The starting design was an antibody Fv modelled against an S26 family signal peptidase from Mucilaginibacter, possibly a single domain of it. All structures and outcomes here were computed, and none was tested experimentally.

Target: MNKDIWLGLLHVKTINGNNDLGHAIGAVVNVAYRALDREDFLIVAKESFESFDFDVLGFEEIERGDLSVINADNAEKRNLLKRIAEGDEFAWGTFHTYSTE

Starting design: VH: EVQLQESGPSLVKPSQTLSLTCSVTGDSVSRKQLSWIRKFPGNKLEYMGYILKTGVINYHPSLKSRISITRDTSKNQYYLQLNSVTTEDTATYYCASGKHEVWGAGTTVTVSS VL: DIVLTQSPATLSVTPGDSVSLSCRASQSVGNSLHWYQQKSHESPRLLIKYASILMSGIPSRFSGSGSGTDFTLSINSVETEDFGMYFCQQMSMETSTFGGGTKLEIK

Predicted complex (target, then binder):
């Protein structure tokens, strides 16, 4: 019962016919999930995206959802926290796509 | 081969809680996602929500205040609860697994005094 | 809230006719648009995923096309077993909605 909110920046690409990223090679997206710890967050986030035909290539900027820890200028992560506090089960931000590595 | 079977009451009174069970047998395909969908009289389908094998849940916003999706992994069963039902909740209820490749046979629930 | 509008509501055809069913989304859904068939007294059956990918075991007379907001399910030379309801669905991690359906019936 003592799950905290965790946030991270996921690096993803589409698989299995999913074309949500159009012609882009991949994307990065900030996400928030309730999880027991950092390792559980990685599992939860990866499984969630894979269930919707994304492959998770990496994780960055993983941190506990605490307004005193999250950079005050990171409006997107702070907004994701607010959405979960207001009742969302999880949240993710804007997919930032790229066409070259 | 994955098989799904819905079970529960066929009649529920207004203001009560509707409780349904989805029993899963067979292959591991169902372990990625289990969804609840209902079909109203007049052939309108409504997506209700899902639960993933990790326990991540998503609910349709219109139902969020009164729906609960849970599971018992030891019994390979998934549960739907819908609180405070009205006659507008009369529908055939389905569970579906994976990306909805496999559906249960459906169970018809009537909400009536 | 994404609304899917299917047209026509009813399509009356003779076996052997070729038909197209339309699904229009109120906003772009990329290719995350899926097609289902439901015959009387049966559960829905997934025909096409991601707008154009035919599911295993579905006859090749079915095809799908489109992206963004406009999608089409085509049936080349309708057979008697094809009569029933057809639904489109958009599905993302955060939301899912179904269209209102098209009834394909014998003329």
């Amino acid at each position: 019962m003592n799950k905290d909110i965790w946030l991270g920046l996921l690096h993803v690409k589409t698989i299995n016919g999913n074309n949500d990223l159009g012609h882009a090679i991949g994307a990065v997206v900030n996400v928030a999930y309730r999880a027991l710890d950092r390792e559980d967050f990685l599992i939860v986030a990866k499984e969630s995206f894979e269930s919707f035909d994304f492959d998770v290539l990496g994780f960055e900027e993983i941190e506990r959802g605490d307004l005193s820890v999250i950079n005050a200028d990171n409006a997107e992560k702070r907004n994701l926290l607010k959405r979960i506090a207001e009742g969302d089960e999880f949240a993710w931000g804007t997919f930032h796509t790229y066409s070259t590595e | 081969e994955v098989q799904l079977q819905e079970s529960g009451p066929s009649l529920v009174k207004p203001s009560q809680t509707l409780s349904l069970t989805c029993s899963v047998t067979g292959d591991s395909v169902s372990r990625k996602q289990l969804s609840w969908i209902r079909k109203f009289p007049g052939n309108k389908l409504e997506y209700m929500g899902y639960i993933l094998k990790t326990g991540v849940i998503n609910y349709h916003p219109s139902l969020k205040s009164r729906i609960s999706i849970t599971r018992d992994t030891s019994k390979n069963q998934y549960y739907l609860q819908l609180n405070s039902v009205t006659t507008e909740d009369t529908a055939t209820y389905y569970c579906a697994s994976g990306k909805h490749e496999v559906w249960g046979a459906g169970t018809t629930v009537t909400v009536s005094s | 809230d994404i609304v899917l509008t299917q047209s026509p509501a009813t399509l009356s055809v003779t076996p052997g006719d070729s038909v197209s069913l339309s699904c229009r989304a109120s906003q772009s859904v990329g290719n995350s648009l899926h097609w289902y068939q439901q015959k009387s007294h049966e559960s829905p059956r997934l025909l096409i995923k991601y707008a154009s990918i035919l599911m295993s075991g579905i006859p090749s007379r079915f095809s799908g096309s489109g992206s963004g907001t406009d999608f089409t399910l085509s049936i080349n030379s309708v057979e008697t077993e094809d009569f029933g309801m057809y639904f489109c669905q958009q599905m993302s991690m955060e939301t899912s909605t179904f269209g209102g359906g098209t009834k394909l019936e014998i003329k």

Numbering is sequential along each chain. Binder residues are marked heavy or light, and all others belong to the target. CDR-H2 lay along the helix bearing Val44 to Phe52, CDR-L3 met a cluster of aromatic residues, and CDR-L1 and CDR-L2 reached the loop around Gly17 to Asp20. Each mutant was made from, and compared with, the best design so far, called the template.

The first mutation was light Ser32Lys, in CDR-L1, where serine hydrogen-bonded to Asp20. The model predicted better recognition of the target, and this mutant became the template. Lysine packed against Asp20 and formed a salt bridge, so pairing the charges probably helped.

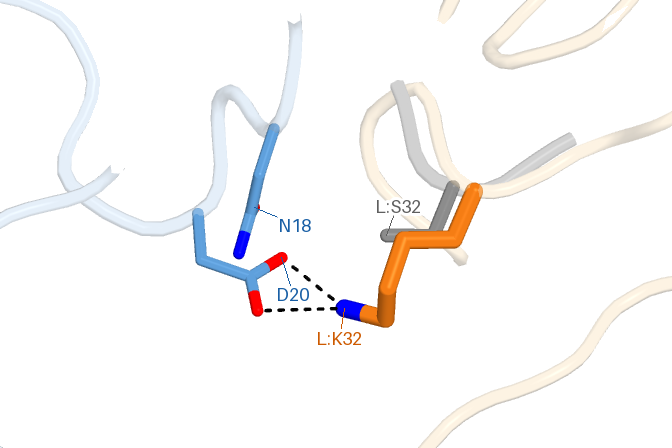
Light Ser32Lys near Asn18 and Asp20, with the old side chain gray, the new one orange and target residues blue. Each close-up shows one of several predicted models, with close polar atoms joined by dashes; the text goes by what most predictions agree on, which may be fewer bonds.

Light Lys32Tyr replaced that partner of Asp20. The complex was predicted to bind far less tightly. Tyrosine touched Asp20 and hydrogen-bonded to Asn18, but a bulky neutral ring apparently made a poor substitute for the salt bridge.

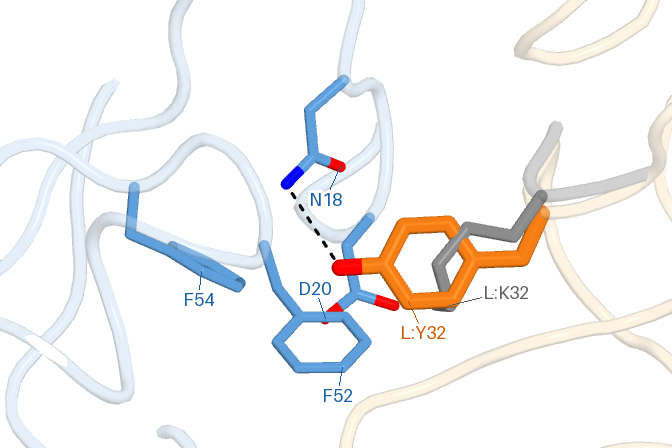
Light Lys32Tyr near Asn18 and Asp20.

Heavy Tyr50Leu changed a CDR-H2 residue resting on Phe52. It was expected to hinder binding. Leucine hardly reached Phe52, and light Met93 lost Ser48 and Phe49, suggesting that the ring also supported nearby packing.

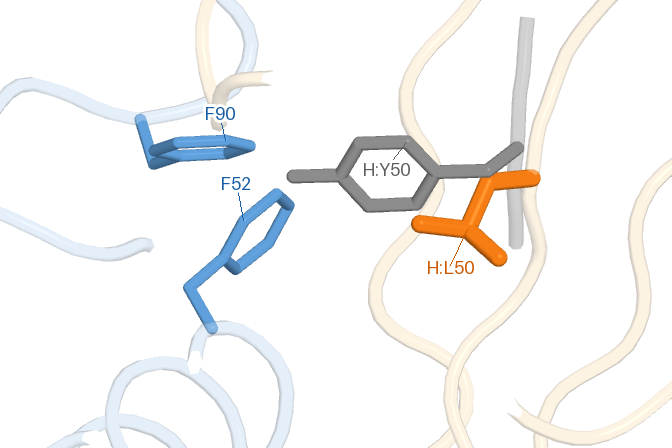
Heavy Tyr50Leu near Phe52 and Phe90.

Heavy Val56Arg came with heavy Tyr59Ala, both in CDR-H2. Valine had packed against Tyr33, Val44 and Phe90, while tyrosine grazed Glu89. The pair weakened predicted binding. Arginine kept Val44 and bonded to Asp40 and the Arg34 backbone, but left both aromatics and approached the positive Lys3. Alanine made no lasting contact. Lost hydrophobic packing may have mattered, though neither mutation was tried alone.

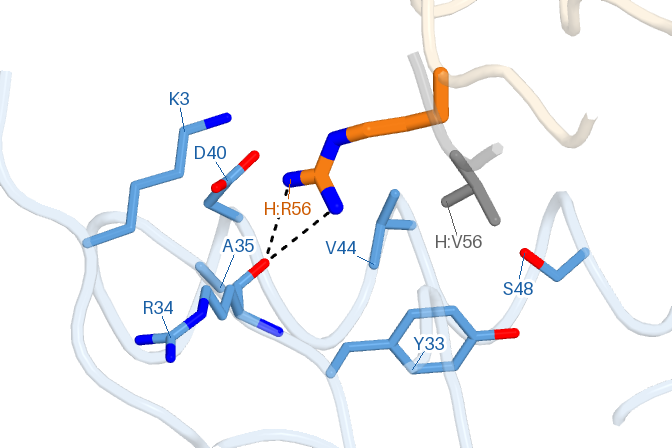
Heavy Val56Arg near Lys3, Tyr33, Arg34, Asp40 and Val44.

Heavy Thr54Arg was combined with light Met93Lys. Threonine had touched Val44 and hydrogen-bonded to Glu47, and methionine had nestled among Ser48, Phe49, Phe52, Phe90 and Trp92. The prediction placed this mutant below the template. Arginine touched Ile43 and Glu47 but kept only the backbone hydrogen bond, while lysine retained just Phe52 and Trp92. Either the lost bond or a charge among aromatics could have been responsible.

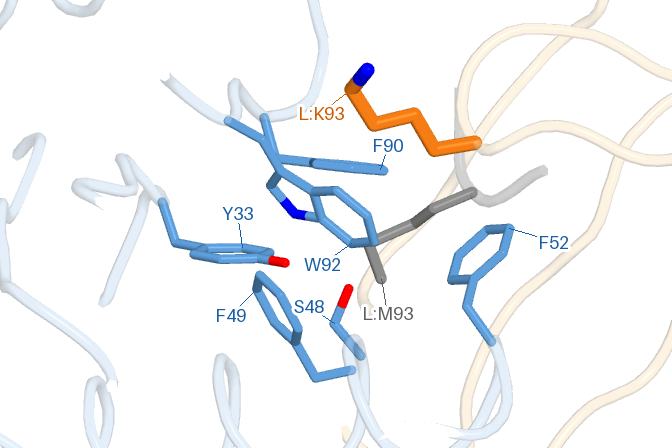
Light Met93Lys near Phe49, Phe52, Phe90 and Trp92.

Heavy Leu52Met accompanied light Ser92Arg. Leucine had lain against Glu47, Ser48 and Ser51, whereas serine only brushed Phe52. Per the model, recognition was probably severely impaired. The binder could not be placed reliably, leaving no contacts to explain why.

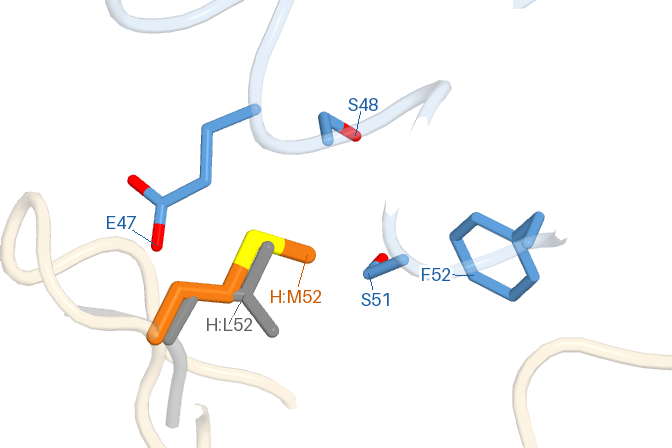
Heavy Leu52Met near Glu47, Ser48, Ser51 and Phe52.

Light Met93Leu altered the CDR-L3 residue in the aromatic cluster on its own. Binding was predicted to be looser. Leucine kept most contacts but missed Phe49, so methionine's longer, flexible chain probably fitted better.

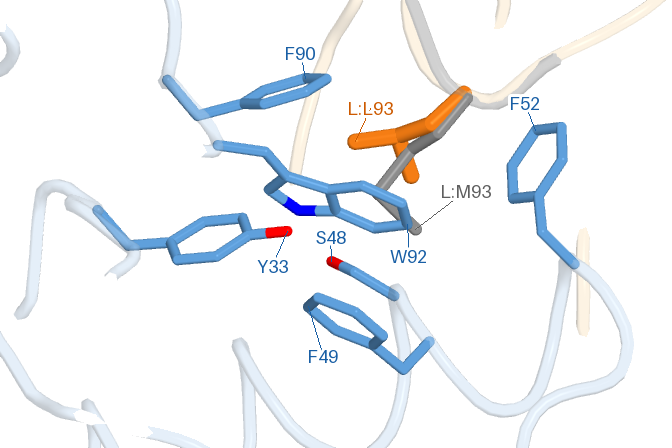
Light Met93Leu near Ser48, Phe49, Phe52, Phe90 and Trp92.

Light Glu94Gln neutralized the neighbouring residue, which had formed a salt bridge with Arg83. The mutation was roughly neutral for predicted binding, and the template stayed. Glutamine packed against Phe90 instead, suggesting that the bridge was replaceable.

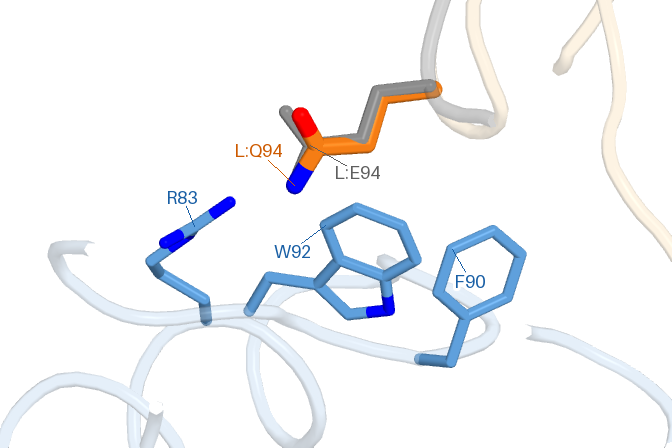
Light Glu94Gln near Arg83, Phe90 and Trp92.

Light Ile53Leu changed a CDR-L2 residue that skimmed Asn16 and Gly17. Computed binding stayed about the same, and the mutation was not kept. Leucine made equally faint contacts. A salt bridge from heavy Lys64 to Asp88 disappeared with little apparent cost.

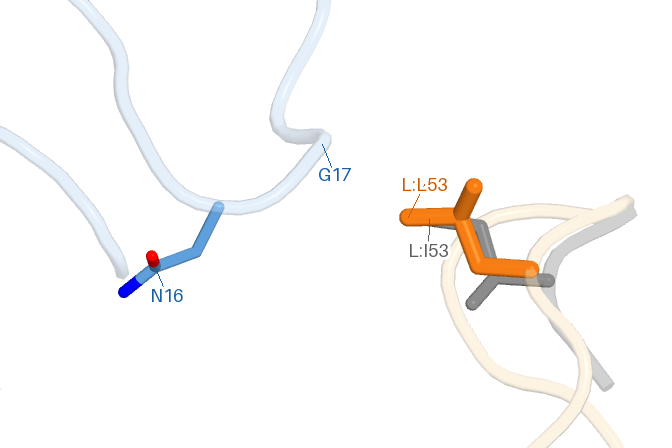
Light Ile53Leu near Asn16 and Gly17.

Heavy Tyr59Trp and light Ser92Ile replaced residues that grazed Glu89 and Phe52, respectively. The model put this mutant far below the template. Tryptophan packed against Glu89, while isoleucine found no stable partner. Elsewhere, heavy Thr54 lost Val44 and light Asn31 lost a hydrogen bond to Asn19, hinting at a shifted fit that could not be assigned to either mutation.

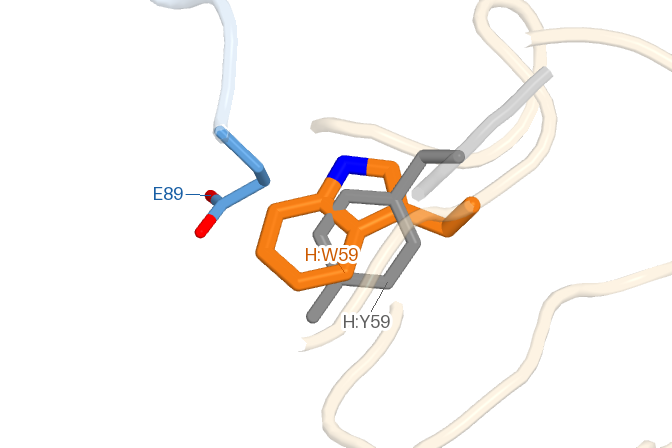
Heavy Tyr59Trp near Glu89.

Heavy Leu52Tyr changed the residue lying on Glu47, Ser48 and Ser51. Predicted recognition suffered greatly. Tyrosine traded Glu47 for Phe52, and heavy Thr54 lost both hydrogen bonds to Glu47. The larger ring may have displaced CDR-H2 along the helix.

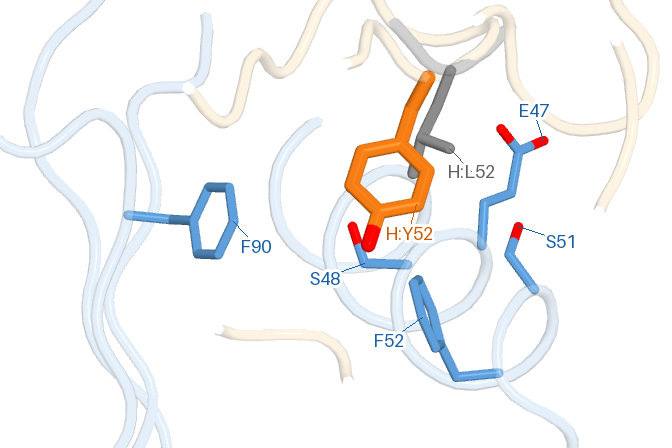
Heavy Leu52Tyr near Glu47, Ser48, Ser51 and Phe52.

Heavy Tyr50Asn put a small polar residue in place of the ring on Phe52. The complex was expected to bind less tightly. Asparagine made no sustained contact, and light Met91 also lost Phe52. As with leucine, the side chain seemed too short.

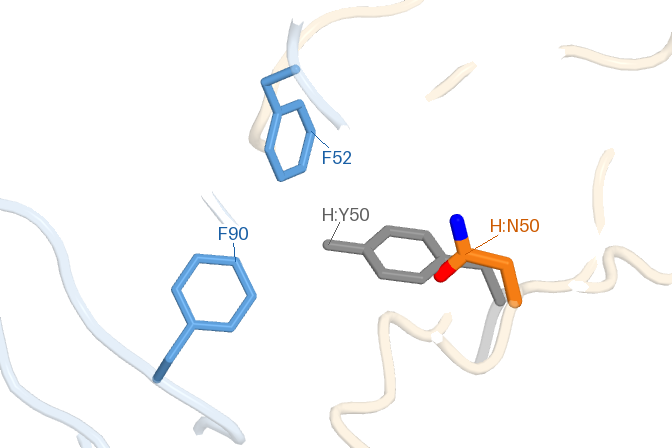
Heavy Tyr50Asn near Phe52 and Phe90.

Heavy Asn58Tyr was paired with light Ile53His. Asparagine had packed against Phe90, and isoleucine had skimmed Asn16 and Gly17. Together they hindered modelled binding. Tyrosine scarcely met Phe90 and histidine held no contact, so either ring may have fitted poorly.

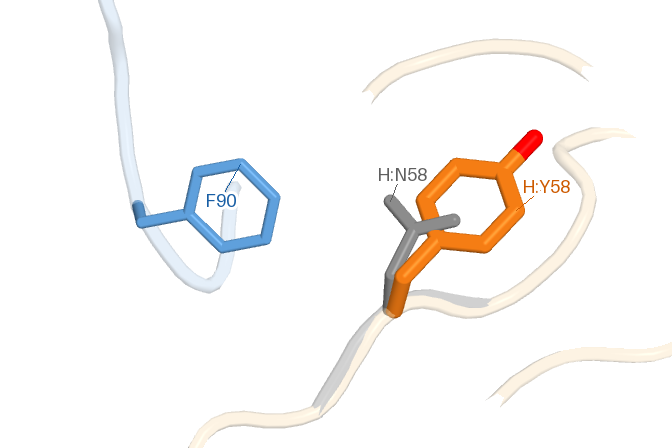
Heavy Asn58Tyr near Phe90.

Light Tyr50Asp replaced a CDR-L2 ring that covered Gly17, Asn18 and Asp53 and hydrogen-bonded to Asp53. Predicted binding weakened sharply. The new aspartate lost those contacts and sat close to Asp53, where it was probably repelled. A new salt bridge from light Lys32 to Asp53 did not compensate.

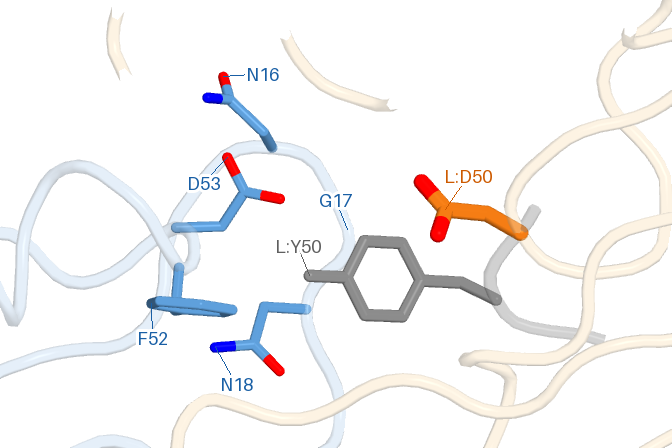
Light Tyr50Asp near Gly17, Asn18 and Asp53.

Heavy Gln33Ile, in CDR-H1, came with the framework mutation light Lys49Tyr. Glutamine had only brushed Ser51 and Phe52, and lysine had no regular partner. The model placed this mutant above the template, and both mutations were carried forward. Isoleucine packed against Ser51 and Phe52, while tyrosine grazed Asn16. Heavy Lys32 also gained a salt bridge to Glu50. Fuller packing around Phe52 plausibly helped, but neither mutation could be credited alone.

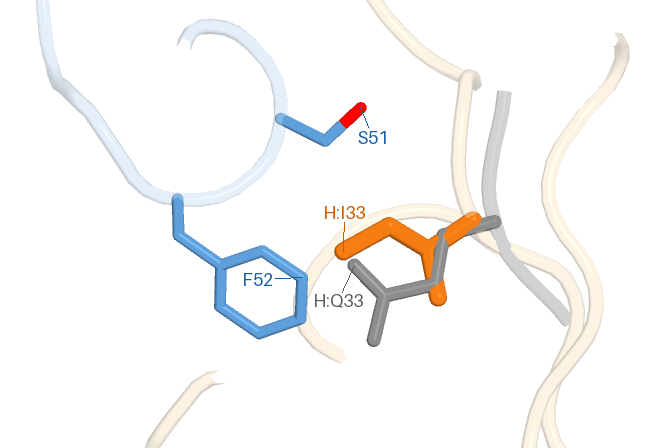
Heavy Gln33Ile near Ser51 and Phe52.

Light Lys32His revisited the salt bridge to Asp20. Predicted recognition was essentially unchanged, and lysine was retained. Histidine hydrogen-bonded to both Asn18 and Asp20. Unlike the larger tyrosine, it kept a polar bond to Asp20, which may explain why it was tolerated.

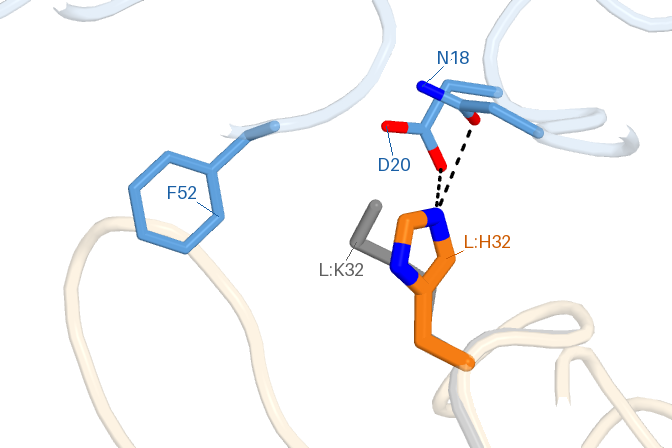
Light Lys32His near Asn18 and Asp20.

Heavy Ile57Phe changed a CDR-H2 residue packed against Glu89. The complex was predicted to bind more tightly, and this mutant became the template. Phenylalanine touched the same residue, so the contacts did not explain the gain.

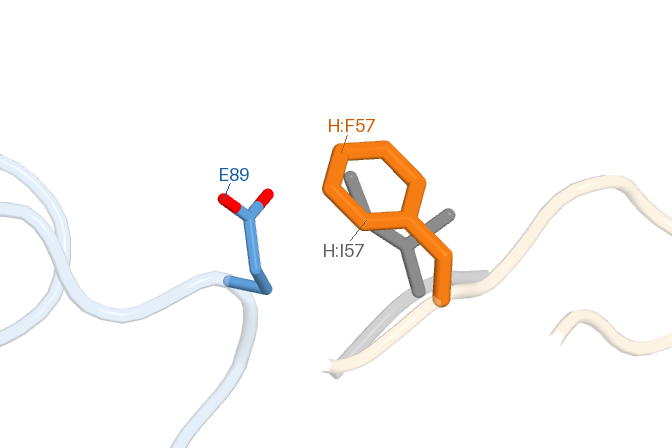
Heavy Ile57Phe near Glu89.

That mutant was the best overall, carrying heavy Gln33Ile and Ile57Phe with light Ser32Lys and Lys49Tyr. Its interface was modelled with confidence, and its predicted binding was far better than that of the starting design.

Final design: VH: EVQLQESGPSLVKPSQTLSLTCSVTGDSVSRKILSWIRKFPGNKLEYMGYILKTGVFNYHPSLKSRISITRDTSKNQYYLQLNSVTTEDTATYYCASGKHEVWGAGTTVTVSS VL: DIVLTQSPATLSVTPGDSVSLSCRASQSVGNKLHWYQQKSHESPRLLIYYASILMSGIPSRFSGSGSGTDFTLSINSVETEDFGMYFCQQMSMETSTFGGGTKLEIK

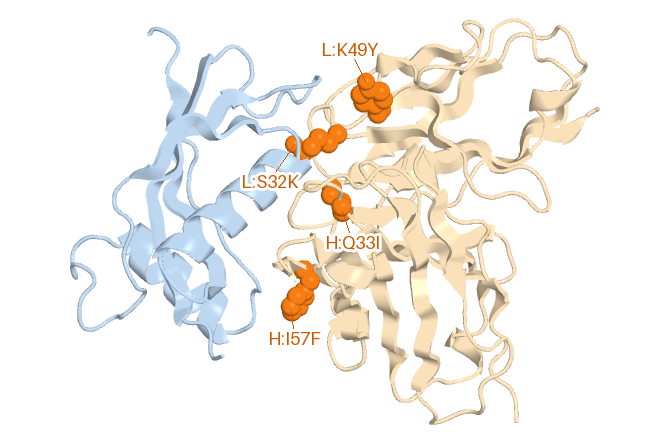
The final complex, with the target pale blue, the binder pale orange and side chains that differ from the start as orange spheres.

The predictions favored close, uncharged packing around Phe52 and the neighbouring aromatics: tyrosine at heavy 50, methionine at light 93 and, on evidence from paired mutations, isoleucine at heavy 33 and valine at heavy 56. Along the helix, they favored leucine at heavy 52, with heavy Thr54 hydrogen-bonding to Glu47. Asp20 was best met by lysine or histidine at light 32, Asp53 by tyrosine at light 50, and Glu89 by phenylalanine at heavy 57. Light 53 and 94 tolerated conservative changes.

The predictions argued against shortening heavy 50, placing tyrosine at heavy 52 or light 32, and bringing negative charge near Asp53. Positive charges in the aromatic cluster and larger residues at light 92 also looked unfavorable, although these appeared only alongside other mutations.